The target was a HalX domain-containing protein from Halobacteria, possibly only one domain of it. The starting design was a 93-residue minibinder whose two long helices both lay against the target, joined by a very acidic stretch. Structures and outcomes here were all computed, not measured, so they are plausible expectations that no experiment has checked.

Target sequence: MLFDEVTDLIDDHSRDELESQLTELRDEQEELAAGYDVESLDEFREQLAEENFSAAELRERRNVIATWEAINTELGLVKHALQLYDDVVELSSPRTDSHSTLA
Starting binder sequence: SSSALKSLLQLIIIESESVKKETIPSLIRWINIVEEDDEAEEAEEEEENDEEEEEEIAERRYRRQKRKKRIKRILKSLKIHAKLIKKLEKLAQ

In the starting model, the binder's helix 1 placed L8, T23, L27 and W30 along a greasy strip of the target, from A66 up to L91. Helix 2 did two jobs. Its L78, I80, L84, I85 and L88 packed on the target's hydrophobic residues, while K66, R70, R73 and K76 made salt bridges with target glutamates. H81, also on helix 2, packed among target residues L77, H80, A81 and L84, and hydrogen-bonded to H80. This design was the first template.

The first mutant carried I12F. I12 sat on helix 1, with only a loose touch on the target's L84. The mutant was predicted to bind more weakly, and the template stayed. F12 found no steady partner on the target, and nearby the binder's L8 and E15 lost their contacts with target residues L91 and H80. The larger aromatic ring probably had no good place to go.

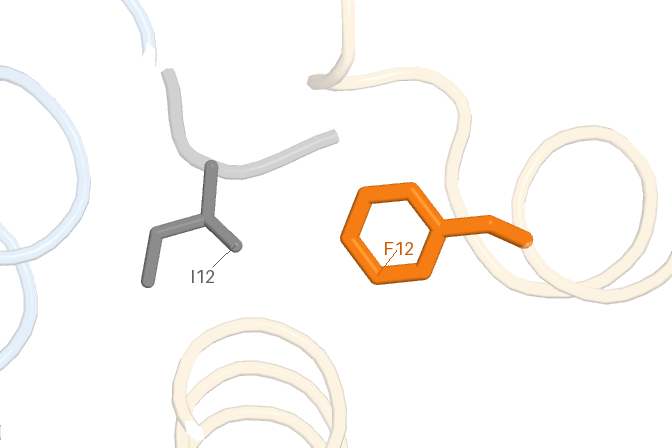
Close-up of the I12F mutation, with the old side chain in gray and the new one in orange; no target residue, which would be blue, is close enough to be drawn. Here and below, any dashes link polar atoms that lie close in one sampled model; the text counts only contacts that most of the models share.

Next came a double mutant, S77D with L88I, both on helix 2. S77 lay lightly against target residues Q21, L77 and V78; L88 packed on the target's L84, D87 and V88. Computed binding went down sharply, so the template was kept. The model gave no trustworthy placement for the mutant, so its new contacts can't be read. D77 would bring a negative charge close to the target's E74, a likely problem, but L88I was never separated from it.

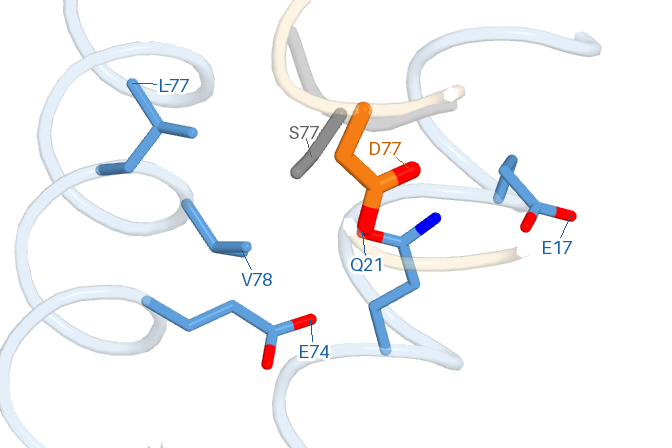
Close-up of the S77D mutation beside target residues E17, Q21, E74, L77 and V78.

The third mutant paired T23S on helix 1 with L91E near the end of helix 2. T23 packed on the target's T73 and L77, and L91 lightly touched V88, L91 and S92 of the target. This pair ranked far worse and was dropped. Again the predicted pose was too uncertain to show what replaced those contacts. A charged E91 facing the target's V88 and L91 is a reasonable suspect, though the smaller S23 may have contributed.

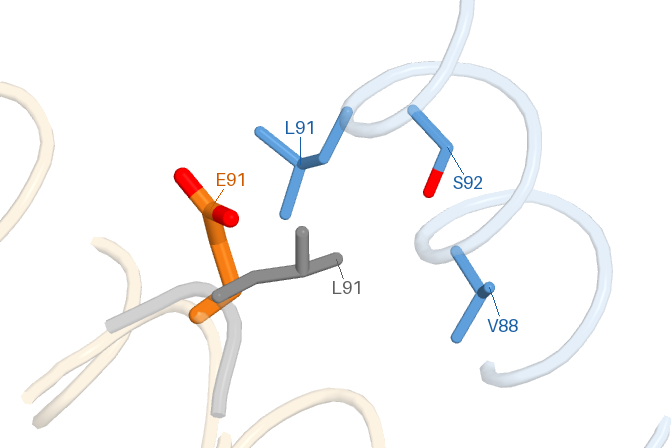
Close-up of the L91E mutation beside target residues V88, L91 and S92.

Then D37N was tried, near the far end of helix 1, where D37 made only a faint contact with the target's N63. The mutant was predicted to bind better, and it became the new template. N37 itself had no lasting contact. Elsewhere, the binder's I12 now packed on the target's D87, V19 on H80 and L27 on E74, while E15 let go of H80. The contacts don't explain the gain directly; removing one negative charge from a crowded acidic stretch may have helped.

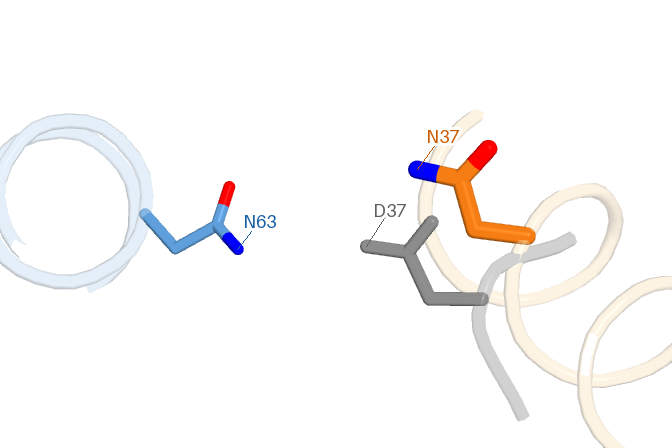
Close-up of the D37N mutation beside target residue N63.

On that new template, R73L and K87E went in together, both on helix 2. R73 packed on the target's Q21 and L25 and made salt bridges with E24, E28 and E74. K87 packed on the target's D8, L9, I10 and V88. The pair was expected to reduce affinity, so the template held. L73 kept only loose touches on E17, Q21, E24 and E74, and E87 kept I10 alone. Leucine has no charge to offer those glutamates, a likely cost, but this mutant alone couldn't apportion the blame.

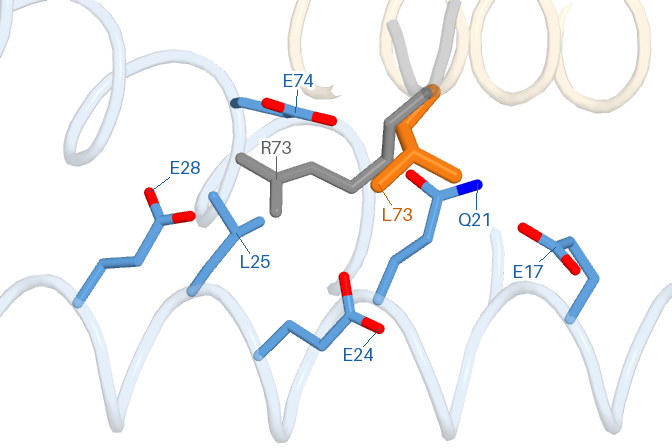
Close-up of the R73L mutation beside target residues E17, Q21, E24, L25, E28 and E74.

S77 came up again, this time as S77T alone. In the template, S77 rested lightly against the target's L18, Q21, L77 and V78. Predicted binding was essentially unchanged, and the template was not replaced. T77 formed a hydrogen bond to the target's Q21 and packed on L77 and V78. Threonine is only slightly larger than serine and still polar, which probably explains why the site accepted it; the extra contacts brought no visible gain.

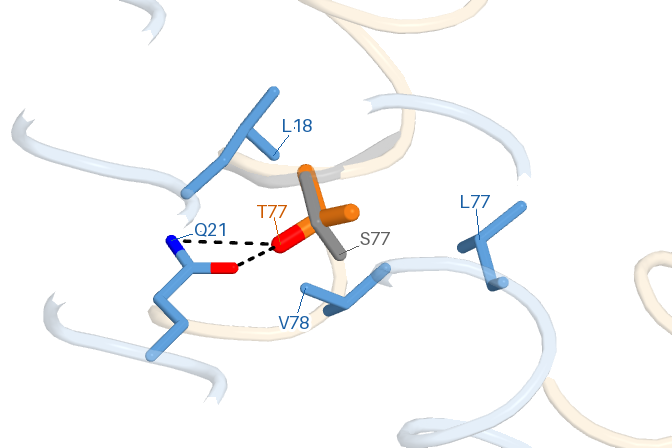
Close-up of the S77T mutation beside target residues L18, Q21, L77 and V78.

The next mutation was L84F, in the middle of the helix 2 packing. The binder's L84 touched five target residues: I10, A81, L84, Y85 and V88. With phenylalanine there, the mutant was predicted to bind much more weakly, and the template stood. F84 held on to the target's L84 and Y85 and picked up L9, but lost I10, A81 and V88. The binder's neighboring H81 and I85 also lost their packing on the target's L84. The ring was probably too bulky for this snug spot.

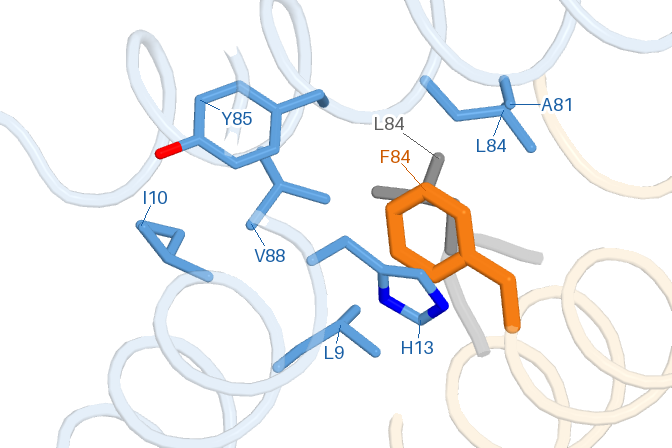
Close-up of the L84F mutation beside target residues L9, I10, H13, A81, L84, Y85 and V88.

I80V was a smaller change, also on helix 2. I80 packed on S14, E17 and L18 of the target. The mutant ranked worse, leaving the template in place. V80 kept L18 but no longer packed on S14 or E17, while the binder's S77 gained a hydrogen bond to the target's Q21. Valine is one carbon shorter than isoleucine, and that lost reach is the likely cause.

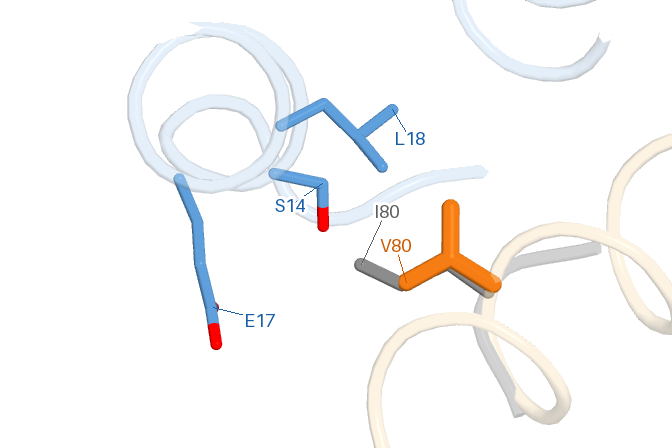
Close-up of the I80V mutation beside target residues S14, E17 and L18.

Position 84 returned in a double mutant, S77T with L84I. As before, the template's S77 made light contacts around the target's Q21 and L77, and its L84 packed on I10, A81, L84, Y85 and V88. Computed binding stayed about level, so the template remained. T77 again hydrogen-bonded to the target's Q21. I84 packed only on the target's L84, yet the binder's K76 gained a salt bridge with E17. Isoleucine matches leucine in size and greasiness, which may be why the swap was tolerated despite the thinner contacts.

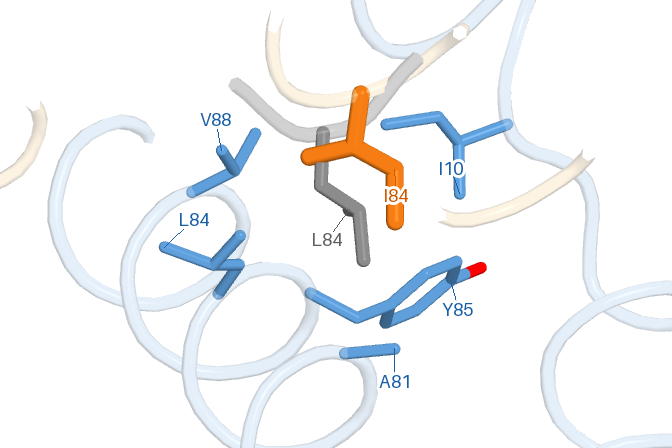
Close-up of the L84I mutation beside target residues I10, A81, L84, Y85 and V88.

The work then moved to helix 1 with S16P. In the template, S16 hydrogen-bonded to the target's H80. This mutant was predicted to bind far worse, and the template was retained. P16 had no steady target contact; the binder's L5 lost its packing on the target's L91, and V19 lost H80. Proline fits poorly in the middle of a helix, so a disturbed helix 1 is the likeliest reason.

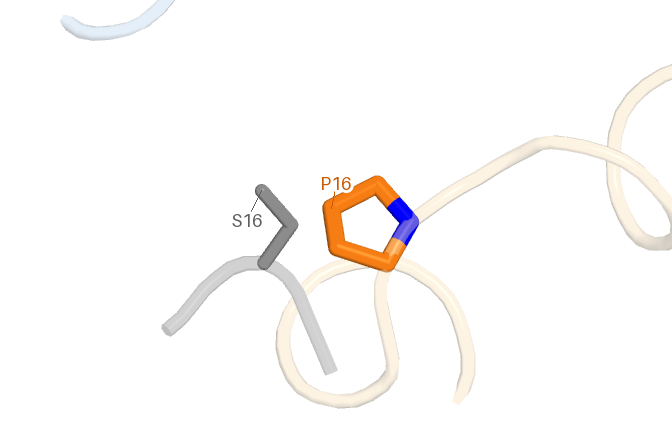
Close-up of the S16P mutation; no target residue is close enough to be drawn.

R73M and S77R followed as a pair, one turn apart on helix 2. R73 bridged the target's E24, E28 and E74 and packed on Q21 and L25, while S77 made its light contacts with L18, Q21, L77 and V78. The pair ranked worse, so the template carried on. M73 packed only on Q21. R77 did form a salt bridge with the target's E74 and a hydrogen bond to Q21, but nothing at either position now paired with E24 or E28. Moving the positive charge probably didn't make up for removing it from position 73.

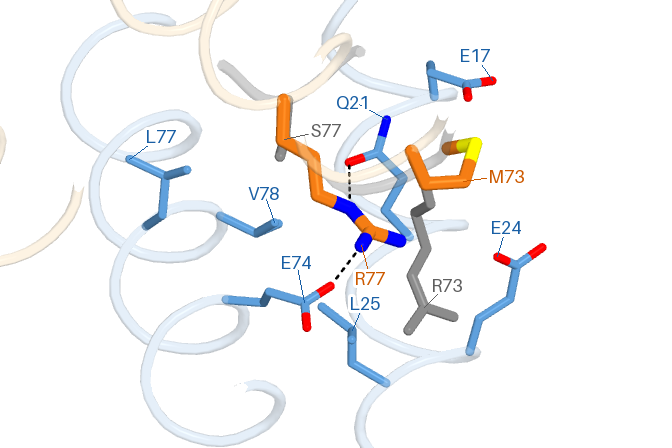
Close-up of the R73M and S77R mutations beside target residues E17, Q21, E24, L25, E74, L77 and V78.

L78Y tested another packing position on helix 2, where the binder's L78 sat against the target's L77. Computed binding dropped heavily, and the template was unchanged. Y78 only grazed the target's L77. The binder's T23 and L27 lost their hold on that same residue, even as K66 and K76 gained salt bridges with the target's E31 and E17. Tyrosine is larger and more polar than leucine, and likely crowded a greasy contact.

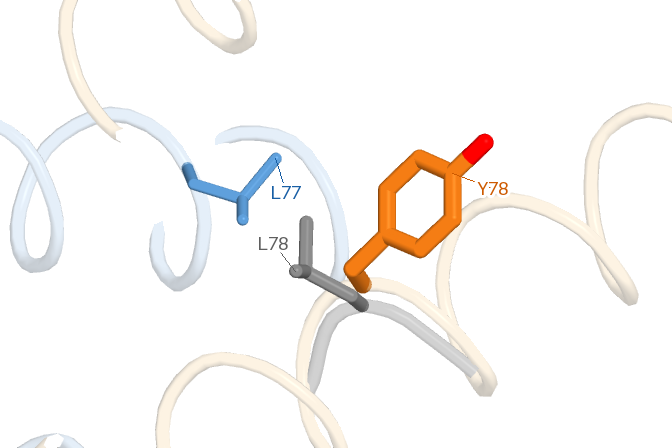
Close-up of the L78Y mutation beside target residue L77.

K87E was then made alone. K87 packed on the target's D8, L9, I10 and V88 without forming a salt bridge. The outcome was close to no change, and the template stayed put. E87 packed on V88 only, while the binder's K76 gained a salt bridge with the target's E17. With no charge pair to lose at 87, reversing the charge may have cost little. It also makes R73L the likelier culprit in the earlier pair.

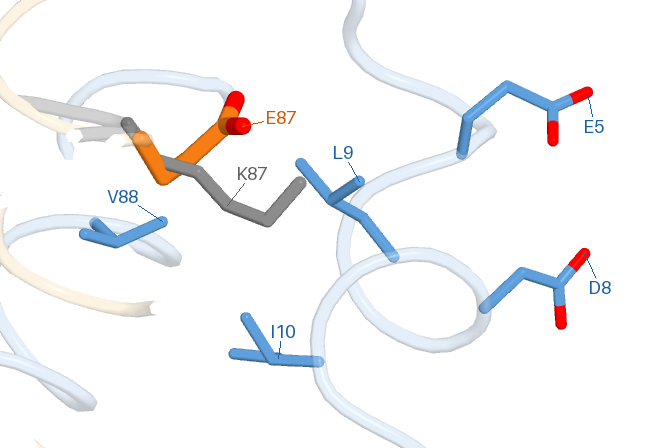
Close-up of the K87E mutation beside target residues E5, D8, L9, I10 and V88.

The next double mutant joined N49G, in the loop between the helices, with I74T on helix 2. N49 had no steady contact with the target; I74 packed on the target's E74. The pair was expected to reduce affinity, and the template survived. G49 still touched nothing, while T74 packed on the target's E74 and added a hydrogen bond to it. The binder's L27 lost the target's L77, and H81 no longer packed on H80. Threonine is smaller and less greasy than isoleucine, which may matter, but the two mutations were not separated.

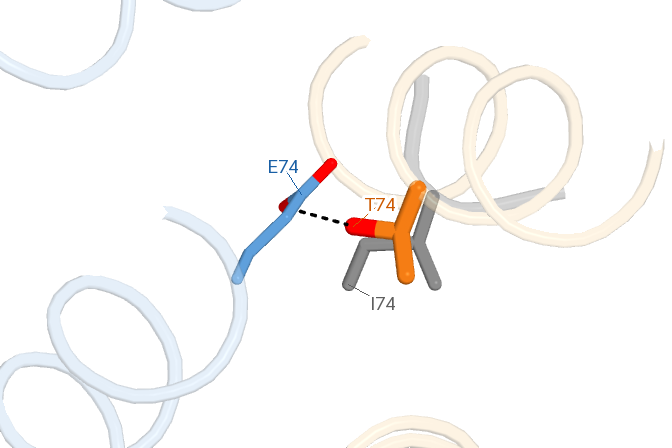
Close-up of the I74T mutation beside target residue E74.

S16A and L91M were introduced together. S16 hydrogen-bonded to the target's H80, and L91 lightly touched V88, L91 and S92. This mutant was predicted to bind more tightly and became the template. A16 only brushed H80, so the hydrogen bond was gone. M91 packed more firmly on the target's L91 and S92, and the binder's K76 gained a salt bridge with E17. Methionine's long, flexible, greasy side chain suits that patch, but credit can't be divided between the two mutations.

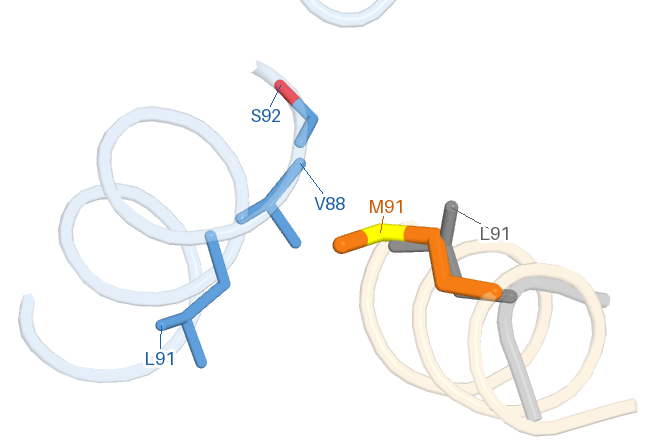
Close-up of the L91M mutation beside target residues V88, L91 and S92.

Last came R73K on this newest template. R73 again packed on the target's Q21 and L25 and bridged E24, E28 and E74. The mutant ranked worse, and the template kept its place. K73 made a salt bridge with E24 alone, and its backbone hydrogen-bonded to Q21. The binder's R70 picked up salt bridges with E24 and E74, but that did not restore the ranking. Lysine keeps the charge, yet probably can't engage as many glutamates at once as arginine.

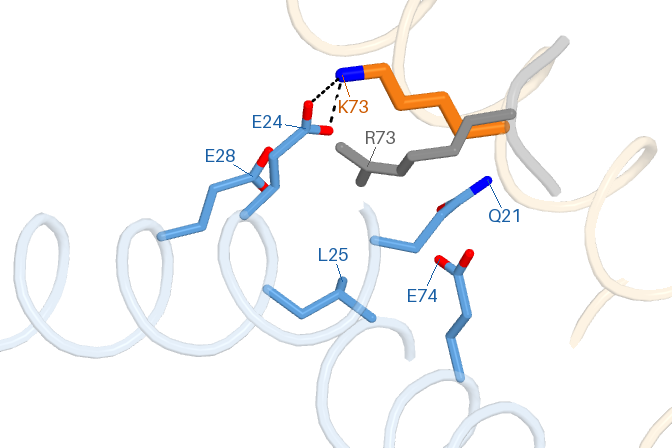
Close-up of the R73K mutation beside target residues Q21, E24, L25, E28 and E74.

The best design was therefore the start plus D37N, S16A and L91M, and it ranked far better than the start.

Final binder sequence: SSSALKSLLQLIIIEAESVKKETIPSLIRWINIVEENDEAEEAEEEEENDEEEEEEIAERRYRRQKRKKRIKRILKSLKIHAKLIKKLEKMAQ

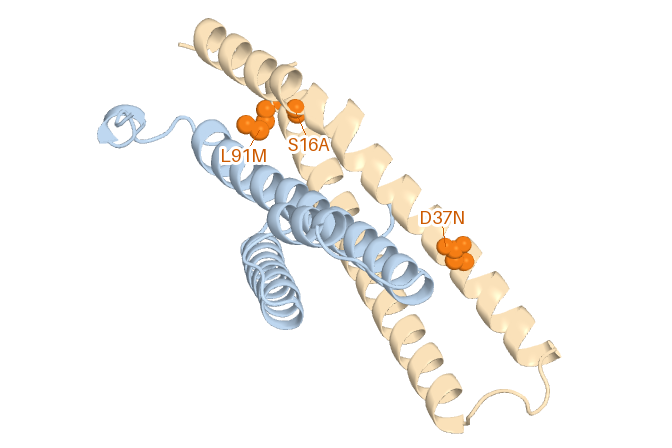
The whole final complex, with the target in pale blue, the binder in pale orange and the side chains that differ from the start as orange spheres.

So what did this target want, as far as the predictions go? They favor a greasy face on both helices, flanked by positive charge. On helix 2, position 73 should stay arginine, facing the target's E24, E28 and E74: lysine alone ranked worse, and leucine and methionine did so within pairs. Position 80 favors isoleucine over the shorter valine. Positions 78 and 84 favor medium-sized greasy side chains; tyrosine at 78 and phenylalanine at 84 were both heavily penalized, while isoleucine at 84 was tolerated alongside S77T.

At position 77, serine and threonine were equivalent, and the aspartate and arginine versions lost ground only in pairs. Position 87 was forgiving of charge. Near the target's L91, methionine at position 91 looks promising and glutamate looks risky, though both were tested with partners. On helix 1, the predictions advise against phenylalanine at 12 and proline at 16; alanine at 16 was acceptable in the winning pair, so the hydrogen bond to H80 seems dispensable. Finally, D37N shows that a mutation with little direct contact can still shift the prediction, here perhaps by easing excess negative charge.